Single edits to an antibody Fv against a Dothideomycetidae DUF3253 protein

The target is a DUF3253 domain-containing protein from Dothideomycetidae, or possibly one domain of it: MDEGARNTVEEHLRDFLAKREPPKTLCPSEVARALSAEELNSLGHANWRDAMPSIREVAWRLRAEGVCEVMQKGNPVPQNIHLEDITGPIRLRRPT

The starting binder is an antibody Fv: VH: EVQLVQSGAEVKKPGASVKVSCKASGYTFTEYAIHWVRQAPGQGLEWIGYIFPYDGATTYRRKFQGRVTMTADTSTSTVYMELSSLRSEDTAVYYCARGDQPSETITYFAYWGQGTLVTVSS VL: DVQVTQSPSSLSASVGDRVTITCRSSQSLEYSNYGNDLSWYLHKPGKAPQLLIYEASNRASGVPDRFSGSGSGTDFTLTISSLQPEDFATYYCQQLYKTVWTFGQGTKVEIK

Folding the sequences together gives this model.
Amino acid sequence: MDEGARNTVEEHLRDFLAKREPPKTLCPSEVARALSAEELNSLGHANWRDAMPSIREVAWRLRAEGVCEVMQKGNPVPQNIHLEDITGPIRLRRPT
Amino acid sequence: EVQLVQSGAEVKKPGASVKVSCKASGYTFTEYAIHWVRQAPGQGLEWIGYIFPYDGATTYRRKFQGRVTMTADTSTSTVYMELSSLRSEDTAVYYCARGDQPSETITYFAYWGQGTLVTVSS
Amino acid sequence: DVQVTQSPSSLSASVGDRVTITCRSSQSLEYSNYGNDLSWYLHKPGKAPQLLIYEASNRASGVPDRFSGSGSGTDFTLTISSLQPEDFATYYCQQLYKTVWTFGQGTKVEIK
């Protein structure tokens, strides 16, 4: 994923985080579904589902920067858990 | 076995509100979004919105924004859809529905409630 | 919101007939990024809708192999290879586009 495509994903993710008031969360698929055809093509994806790993990657980077929390089953994912180790659905939330 | 069981039929006057329930069983209630779909007499199916029961996050079709409220009660595994300022065109069978996967990638509805007829008449 | 149009709106057929129903966007918008986000449902009066096909071409569990789906992007087809008495119903396609789940207007399949 090039830097321009990453920035586009980040812009969408930040917009969703800004609109979703804690403690409510959002699903990464909401971000993926907001991508335009042009934005998906720039990510190298044929459809929004293929963008899901890219969305997760940006979310993990933003978590490390303190911009969002990654949640599973209502709890923040521990800081020592890395993207490659996470299994199952996640939710995203602005830090309180 | 996944089941969605809805409340009984309602008769309402224009201007009133209706609250339809959908009790879920056979799965982990908080992990799946519940969608609402209606069918007016002689019409097709119309998507209304969904709620994610874990945190109460909702998305409503713009047409219903401001008139619909969805809530969830995790202690009873029940979702509610309330539609206010009822009009005669809101007469429909209302269904709750769930996908076969957690809400992150849902695109279709594998499980449906039996439907609740709401009649709005003067 | 985007409209999805089924064709035909109704048809009459006999048991054993091959039936084809199409689903298409009524606009020239590009749905290619949602090319597999289409499903088909069977609906009978007094019953809940029943999922037949998901992701354009996959049969749902328990659905007989006489039902098949095809297509991608903006044009999709449901085919019933040999119509059975229980198949007389209204059929709906449903597409996800962005944040909206949109159903076609329905195709009523009636006994001739």
């Amino acid at each position: 994923m090039d830097e321009g495509a990453r920035n586009t994903v980040e812009e969408h993710l930040r917009d969703f985080l800004a609109k979703r008031e804690p403690p409510k969360t959002l699903c990464p698929s909401e971000v993926a579904r907001a991508l335009s055809a042009e934005e998906l093509n720039s990510l190298g994806h044929a459809n929004w589902r293929d963008a899901m790993p890219s969305i997760r990657e940006v979310a993990w980077r933003l978590r490390a920067e303190g911009v969002c929390e990654v949640m599973q089953k209502g709890n923040p994912v521990p800081q020592n858990i890395h993207l490659e180790d996470i299994t199952g659905p996640i939710r995203l939330r602005r830090p309180t | 076995e996944v089941q969605l069981v809805q409340s009984g039929a309602e008769v309402k006057k224009p201007g009133a509100s209706v609250k339809v329930s959908c009790k879920a069983s056979g799965y982990t209630f908080t992990e799946y979004a519940i969608h609402w779909v209606r069918q007016a007499p002689g019409q097709g199916l119309e998507w209304i919105g969904y709620i994610f029961p874990y945190d109460g996050a909702t998305t409503y079709r713009r047409k219903f924004q401001g008139r619909v409220t969805m809530t969830a009660d995790t202690s009873t595994s029940t979702v509610y859809m309330e539609l206010s300022s009822l009009r005669s065109e809101d007469t429909a069978v209302y269904y709750c529905a769930r996908g076969d996967q957690p809400s992150e990638t849902i695109t279709y509805f594998a499980y449906w409630g039996q439907g609740t007829l709401v009649t709005v008449s003067s | 919101d985007v409209q999805v149009t089924q064709s035909p709106s109704s048809l009459s057929a006999s048991v054993g007939d091959r039936v084809t129903i199409t689903c298409r966007s009524s606009q020239s918008l590009e749905y290619s990024n949602y090319g597999n986000d289409l499903s088909w449902y069977l609906h009978k009066p007094g019953k809940a809708p029943q999922l037949l096909i998901y992701e354009a071409s996959n049969r749902a569990s328990g659905v007989p192999d006489r039902f098949s789906g095809s297509g991608s992007g903006t044009d999709f087809t449901l085919t019933i290879s040999s119509l059975q008495p229980e198949d007389f119903a209204t059929y709906y396609c449903q597409q996800l586009y962005k944040t909206v789940w949109t159903f076609g207007q329905g195709t009523k399949v009636e006994i001739k």

Target Arg33, Trp48 and Arg49 sit on helices facing VL. VL Leu96 rests against Arg33, VL Tyr34 and Asp37 meet Trp48, and VL Asp37 and Glu55 form salt bridges with Arg49. In VH, Asp55 reaches target Lys24, Thr25 and Arg91, while Glu104 lies against target Cys27 and Met52 and pairs with Arg56. Numbering is sequential along each chain and follows no antibody scheme. All structures and binding outcomes here come from computation, not measurement.

Each round makes one edit to the template, the best design so far.

Round 1. VH T58S removes a methyl group from a CDR-H2 threonine that has no steady contact with the target. The variant comes out ahead in the prediction and becomes the template. Ser58 has no lasting contact either, but neighboring VH Ala57 now rests against target Arg20, and VH Tyr54 loses its hydrogen bond to the backbone of target Gly74. Any benefit is probably indirect, through the way the loop settles.

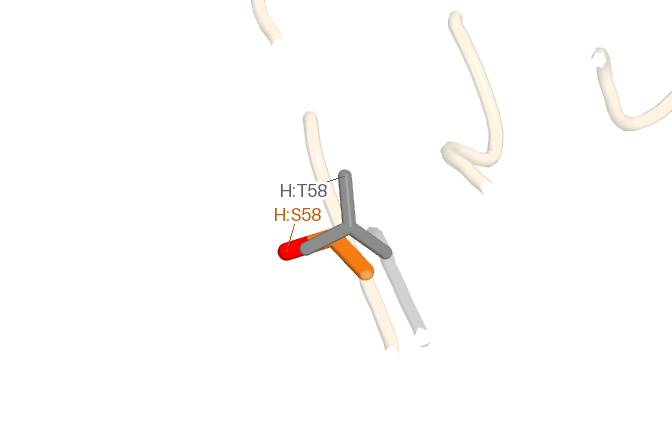
VH T58S, with the old side chain gray and the new one orange; target residues, blue in close-ups, are too distant to appear here. Dashes in these pictures mark polar contacts in a single prediction; only those that persist from model to model count as bonds in the text.

Round 2. VH I106W puts tryptophan in CDR-H3, where isoleucine only grazes target Arg33. Predicted binding is much weaker, and the template stays. The variant cannot be placed on the target with confidence, so its contacts are unknown. The indole may be too large for this spot, since a residue with little contact does not necessarily have spare room around it.

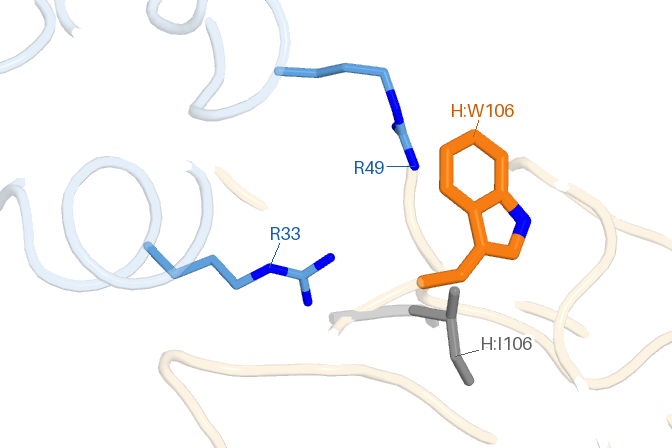
VH I106W with target Arg33 and Arg49.

Round 3. VL N33L replaces a CDR-L1 asparagine that lies against target Ala37 with a nonpolar residue of similar size. The edit is computed to be unfavorable and is dropped. Leu33 finds no stable partner, and farther away the contacts of VH Ala57 with target Arg20 and of the VH Thr107 hydrogen bond with target Arg49 are lost. VH Glu104 also shifts from target Cys27 toward Pro28, Ser29 and Pro89. A small polar amide may suit the surface near Ala37 better than a branched hydrocarbon.

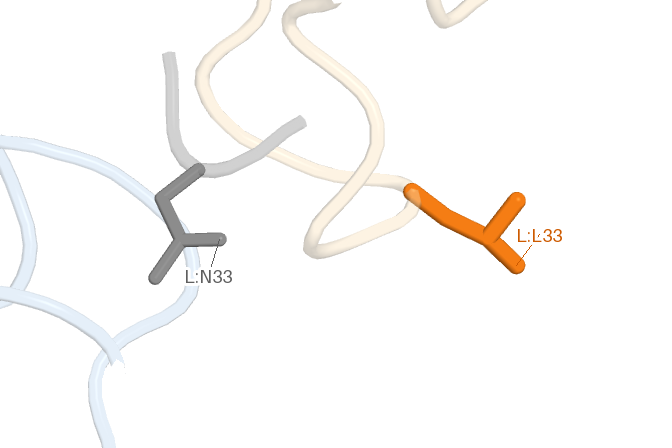
VL N33L, with the old binder laid onto the new pose and no target residue near enough to draw.

Round 4. VH Y54H changes the CDR-H2 ring that sits against target Gly74. Predicted affinity is about the same, so the template keeps tyrosine. His54 still touches Gly74. Elsewhere there are gains, such as a salt bridge from VL Asp37 to target Arg33, and losses, such as the contact of VH Pro102 with target Pro89. Glycine presents only backbone, which a smaller ring can apparently cover about as well.

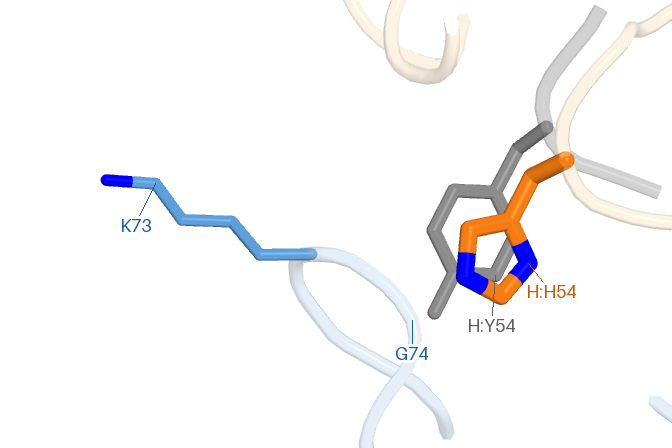
VH Y54H with target Lys73 and Gly74.

Round 5. VL L96F brings an aromatic ring to CDR-L3, where leucine presses against target Arg33. The calculation strongly disfavors it, and leucine stays. No reliable pose emerges from which to read contacts. A plausible explanation is that leucine fits closely along the arginine, leaving too little space for a larger, rigid ring.

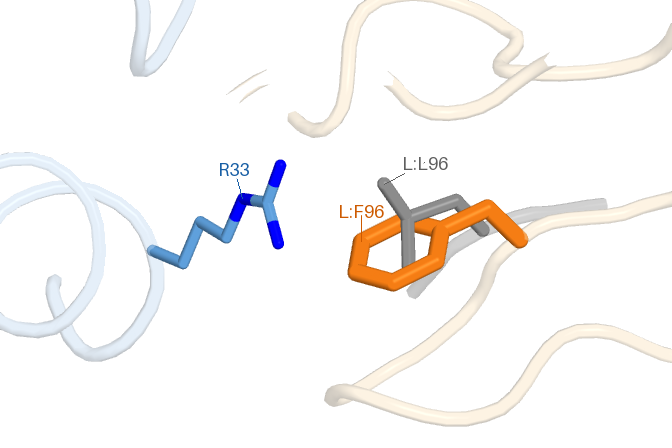
VL L96F with target Arg33.

Round 6. VL N33Q lengthens the asparagine beside target Ala37 by one methylene while keeping its amide. This variant comes out behind in the prediction and is set aside. Gln33 only brushes target Ala37, Leu40, Ala46 and Asn47, and target Arg49 loses its salt bridge with VL Asp37 and its hydrogen bond with VH Thr107. Taken with the leucine result, this suggests that asparagine's length and shape matter, and that polarity alone is not enough.

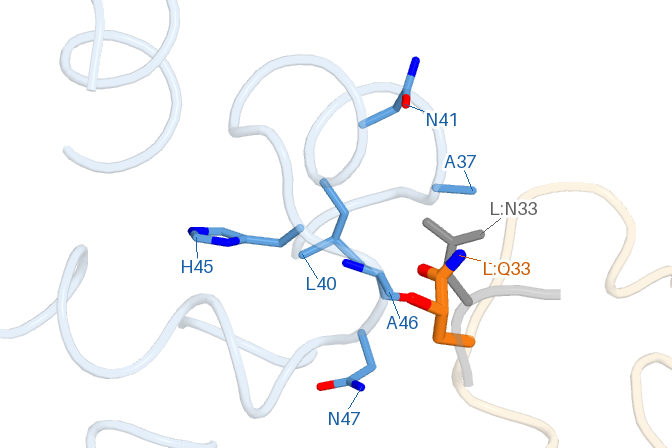
VL N33Q with target Ala37, Leu40, Asn41, His45, Ala46 and Asn47.

Round 7. VH D55H replaces a CDR-H2 aspartate that nestles against target Lys24 and Thr25, hydrogen bonding to both the backbone and the side chain of Thr25. Predicted affinity is far lower, and the template is unchanged. The modelled placement is too uncertain to interpret. A compact carboxylate probably suits this loop, which has target Lys24 and Arg91 close by, whereas histidine adds bulk and removes the negative charge.

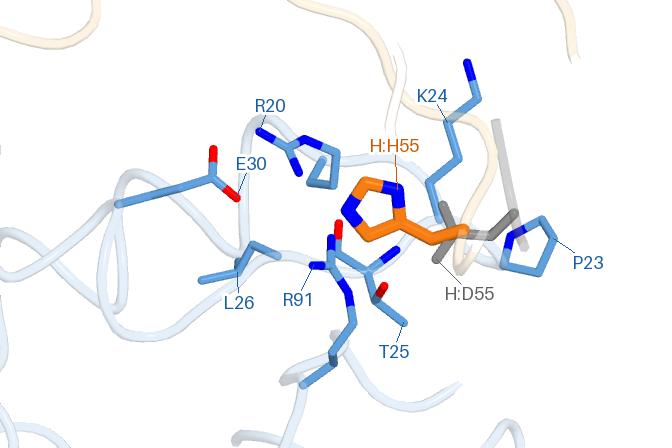
VH D55H, with the variant laid onto the earlier design's pose, among target residues including Arg20, Lys24, Thr25 and Arg91.

Round 8. VL Y31E puts an acid in place of a CDR-L1 tyrosine that has no consistent target partner. Predicted binding is stronger, and the edit joins VH T58S in the template. Glu31 makes only glancing contact with target Ala37. VH Glu104 shifts toward target Pro28, Ser29 and Pro89, and VH Thr107 loses its hydrogen bond to target Arg49. Both unfavorable edits at VL Asn33 show those same changes, so the contacts do not explain the gain.

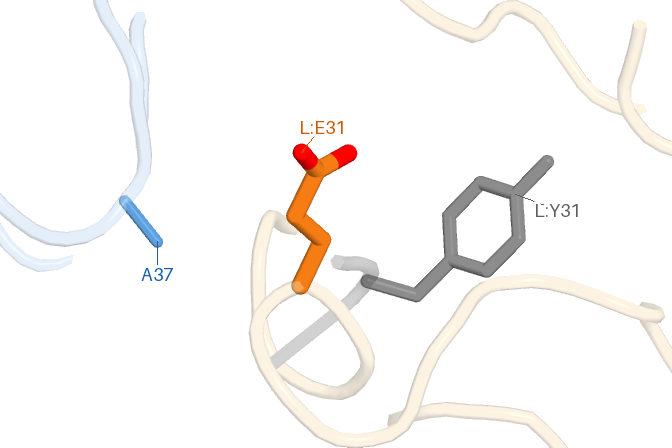
VL Y31E with target Ala37, the old binder laid onto the new pose.

Round 9. VH T59H enlarges a CDR-H2 threonine that lightly touches target Arg20 and Glu30. The variant falls far behind in the prediction and is discarded. His59 holds no steady contact. Elsewhere VH Glu31 loses a salt bridge to target Lys73, while VH Glu104 and Ile106 no longer press against target Ile90 and Cys27, respectively. Such scattered losses suggest that the ring disturbs the seating of VH.

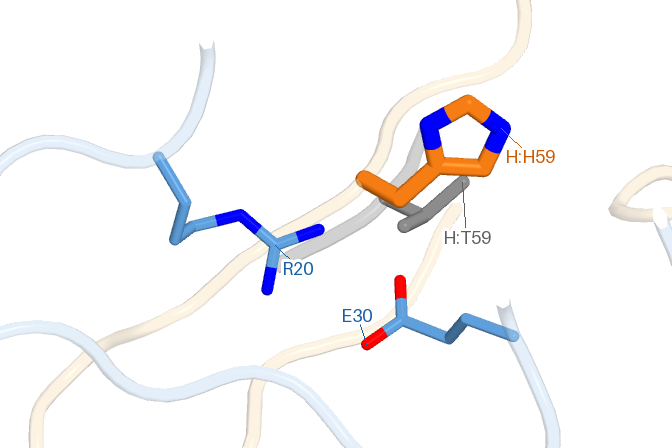
VH T59H with target Arg20 and Glu30.

Round 10. VL E55W replaces the CDR-L2 glutamate that lies along target Arg49 and forms a salt bridge with it. The edit is disfavored by the calculation, so glutamate remains. Trp55 still touches Arg49 but cannot pair with its charge, and VH Glu104 loses contacts with target Pro28, Ser29 and Met52. A broad aromatic surface seems a poor substitute for the carboxylate here.

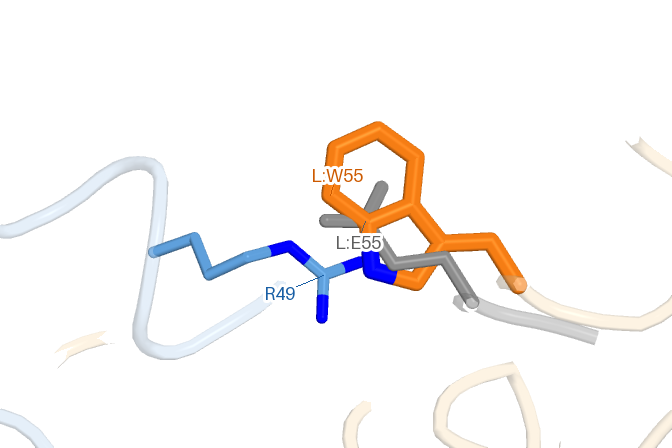
VL E55W with target Arg49.

Round 11. VH Y54E puts an acid where the template's tyrosine now touches both target Lys73 and Gly74. The two designs come out about level in the prediction, and tyrosine is retained. Glu54 keeps the Gly74 contact but forms no salt bridge with Lys73. With histidine also tolerated, this position appears to need no particular ring or charge.

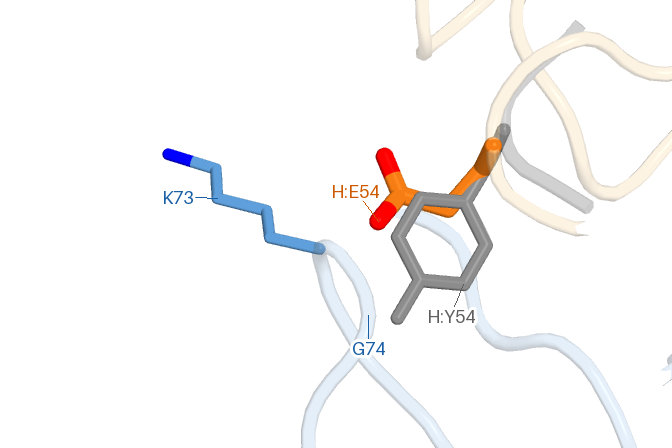
VH Y54E with target Lys73 and Gly74.

Round 12. VL Y34N shrinks a CDR-L1 tyrosine that lies against target Arg33, Leu40 and Trp48 and hydrogen bonds to the Arg33 backbone. Predicted affinity is lower, and the edit is not kept. Asn34 only skims Arg33 and Trp48, although neighboring VL Asn33 picks up contact with Leu40. Tyrosine likely does two jobs that asparagine is too short for, covering a hydrophobic patch with its ring and reaching the backbone with its hydroxyl.

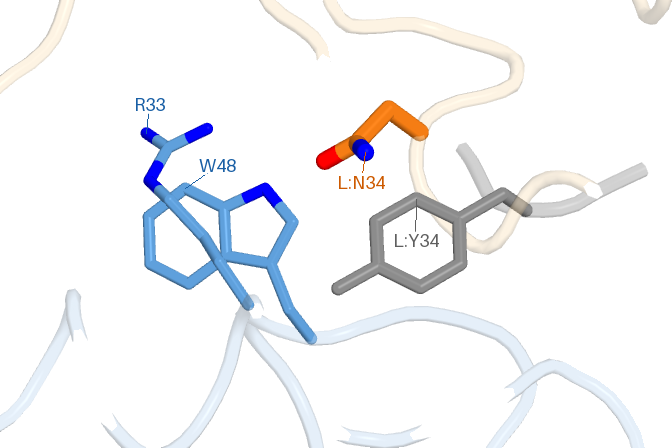
VL Y34N with target Arg33 and Trp48, the old binder laid onto the new pose.

Round 13. VL T99N places an amide in CDR-L3, where threonine makes no sustained target contact. The edit is computed to be strongly favorable and enters the template. Asn99 rests against target Glu30 and hydrogen bonds to its backbone and to target Arg33. VH Thr59 gains a hydrogen bond to target Arg20, and VH Glu104 regains target Cys27, though VH Glu31 loses its salt bridge to target Lys73 and VH Ser103 loses some contact with target Arg91. The likely advantage is that the amide reaches farther than threonine's hydroxyl and offers separate donor and acceptor groups to bridge a turn of the helix.

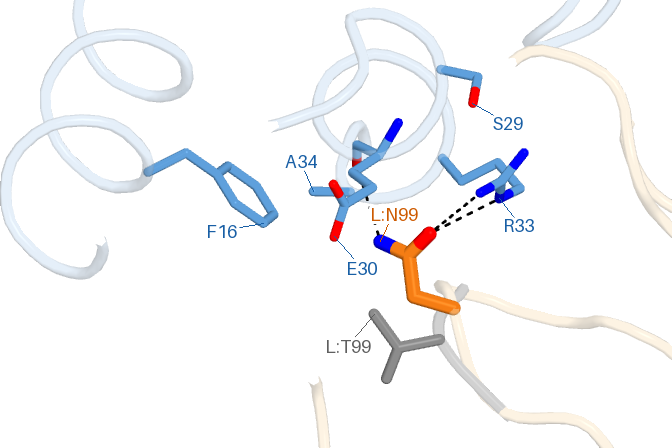
VL T99N with target Phe16, Ser29, Glu30, Arg33 and Ala34.

Round 14. VH A57H enlarges the CDR-H2 alanine that touches target Arg20. Predicted binding is far weaker, so alanine stays. His57 contacts target Arg20 and Lys24 and hydrogen bonds to Arg20, while VH Thr59 loses its own bond to that arginine. The ring may crowd the site or draw Arg20 out of a better arrangement. Added contacts at the edited residue need not improve the whole interface.

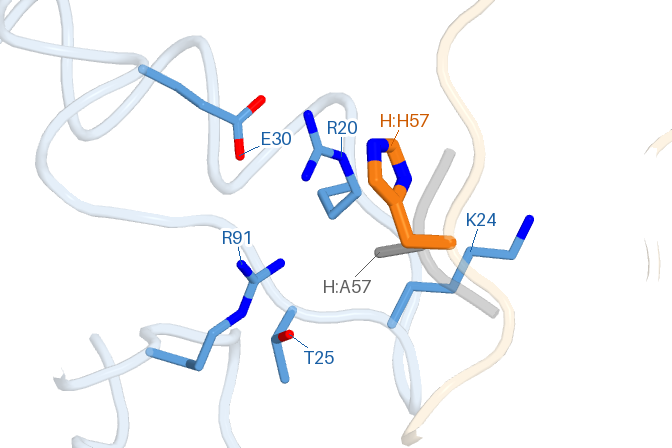
VH A57H with target Arg20, Lys24, Thr25, Glu30 and Arg91.

Round 15. VH E104D shortens a CDR-H3 glutamate that touches target Cys27, Met52 and Pro89, pairs with Arg56, and hydrogen bonds to the Ile90 backbone and, through its own backbone, to Ser29. Predicted affinity hardly changes, and the template keeps glutamate. Asp104 retains the Cys27 and Ser29 contacts, loses the others, and adds a hydrogen bond from its backbone to target Arg33. That bond may compensate, or the longer side chain may contribute less than its contacts suggest.

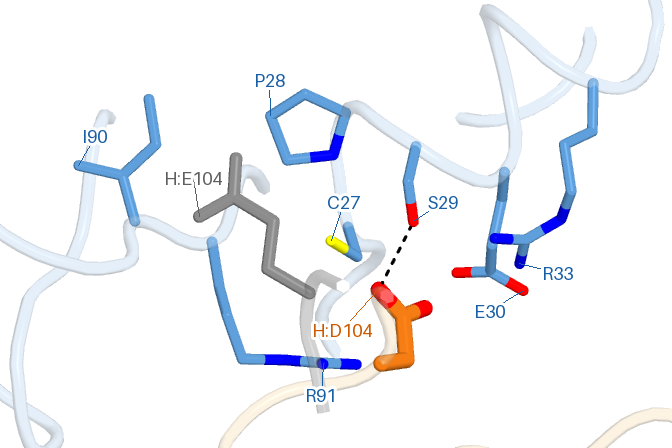
VH E104D with target Cys27, Pro28, Ser29, Glu30, Arg33, Ile90 and Arg91.

Round 16. VH S58T restores the starting threonine where serine now just grazes target Arg20. The edit is computed to be roughly neutral, and serine stays. Thr58 touches Arg20 just as lightly. The advantage of serine in round 1 may therefore depend on the rest of the design, and the contacts give no clear reason to prefer either residue.

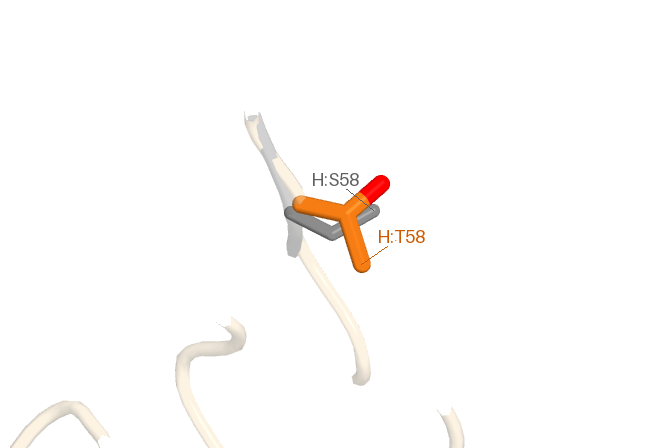
VH S58T, with no target residue near enough to draw.

The best design is the template from round 13, which carries VH T58S, VL Y31E and VL T99N. Its predicted binding is far stronger than that of the start, and its interface is modelled with confidence.

Its sequence is: VH: EVQLVQSGAEVKKPGASVKVSCKASGYTFTEYAIHWVRQAPGQGLEWIGYIFPYDGASTYRRKFQGRVTMTADTSTSTVYMELSSLRSEDTAVYYCARGDQPSETITYFAYWGQGTLVTVSS VL: DVQVTQSPSSLSASVGDRVTITCRSSQSLEESNYGNDLSWYLHKPGKAPQLLIYEASNRASGVPDRFSGSGSGTDFTLTISSLQPEDFATYYCQQLYKNVWTFGQGTKVEIK

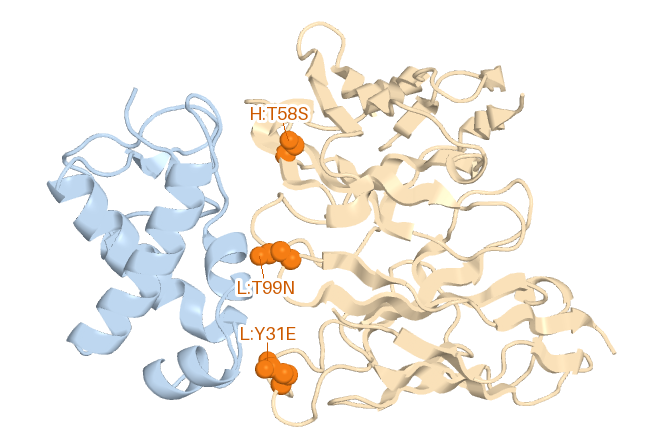
The whole final complex, with the target pale blue, the binder pale orange and the side chains that differ from the start as orange spheres.

Against this target, the predictions favor a VL that closely fits the helical surface formed by target Glu30, Arg33, Trp48 and Arg49. That means asparagine at VL 99 to bridge Glu30 and Arg33, leucine at VL 96 against Arg33, tyrosine at VL 34 over Trp48, and an acid at VL 55 for Arg49, alongside the unedited VL Asp37. Near target Ala37, they prefer asparagine at VL 33 and, for unclear reasons, glutamate over tyrosine at VL 31.

In VH they favor compact side chains facing the target loop from Arg20 to Thr25, namely Asp55, Ala57 and Thr59. VH 54 tolerates histidine or glutamate, VH 104 takes either acid, and VH 58 takes serine or threonine in the final design. The predictions argue against shrinking VL Tyr34 or replacing VL Glu55 with tryptophan, and most strongly against introducing rings at VH 55, 57, 59 and 106 or at VL 96.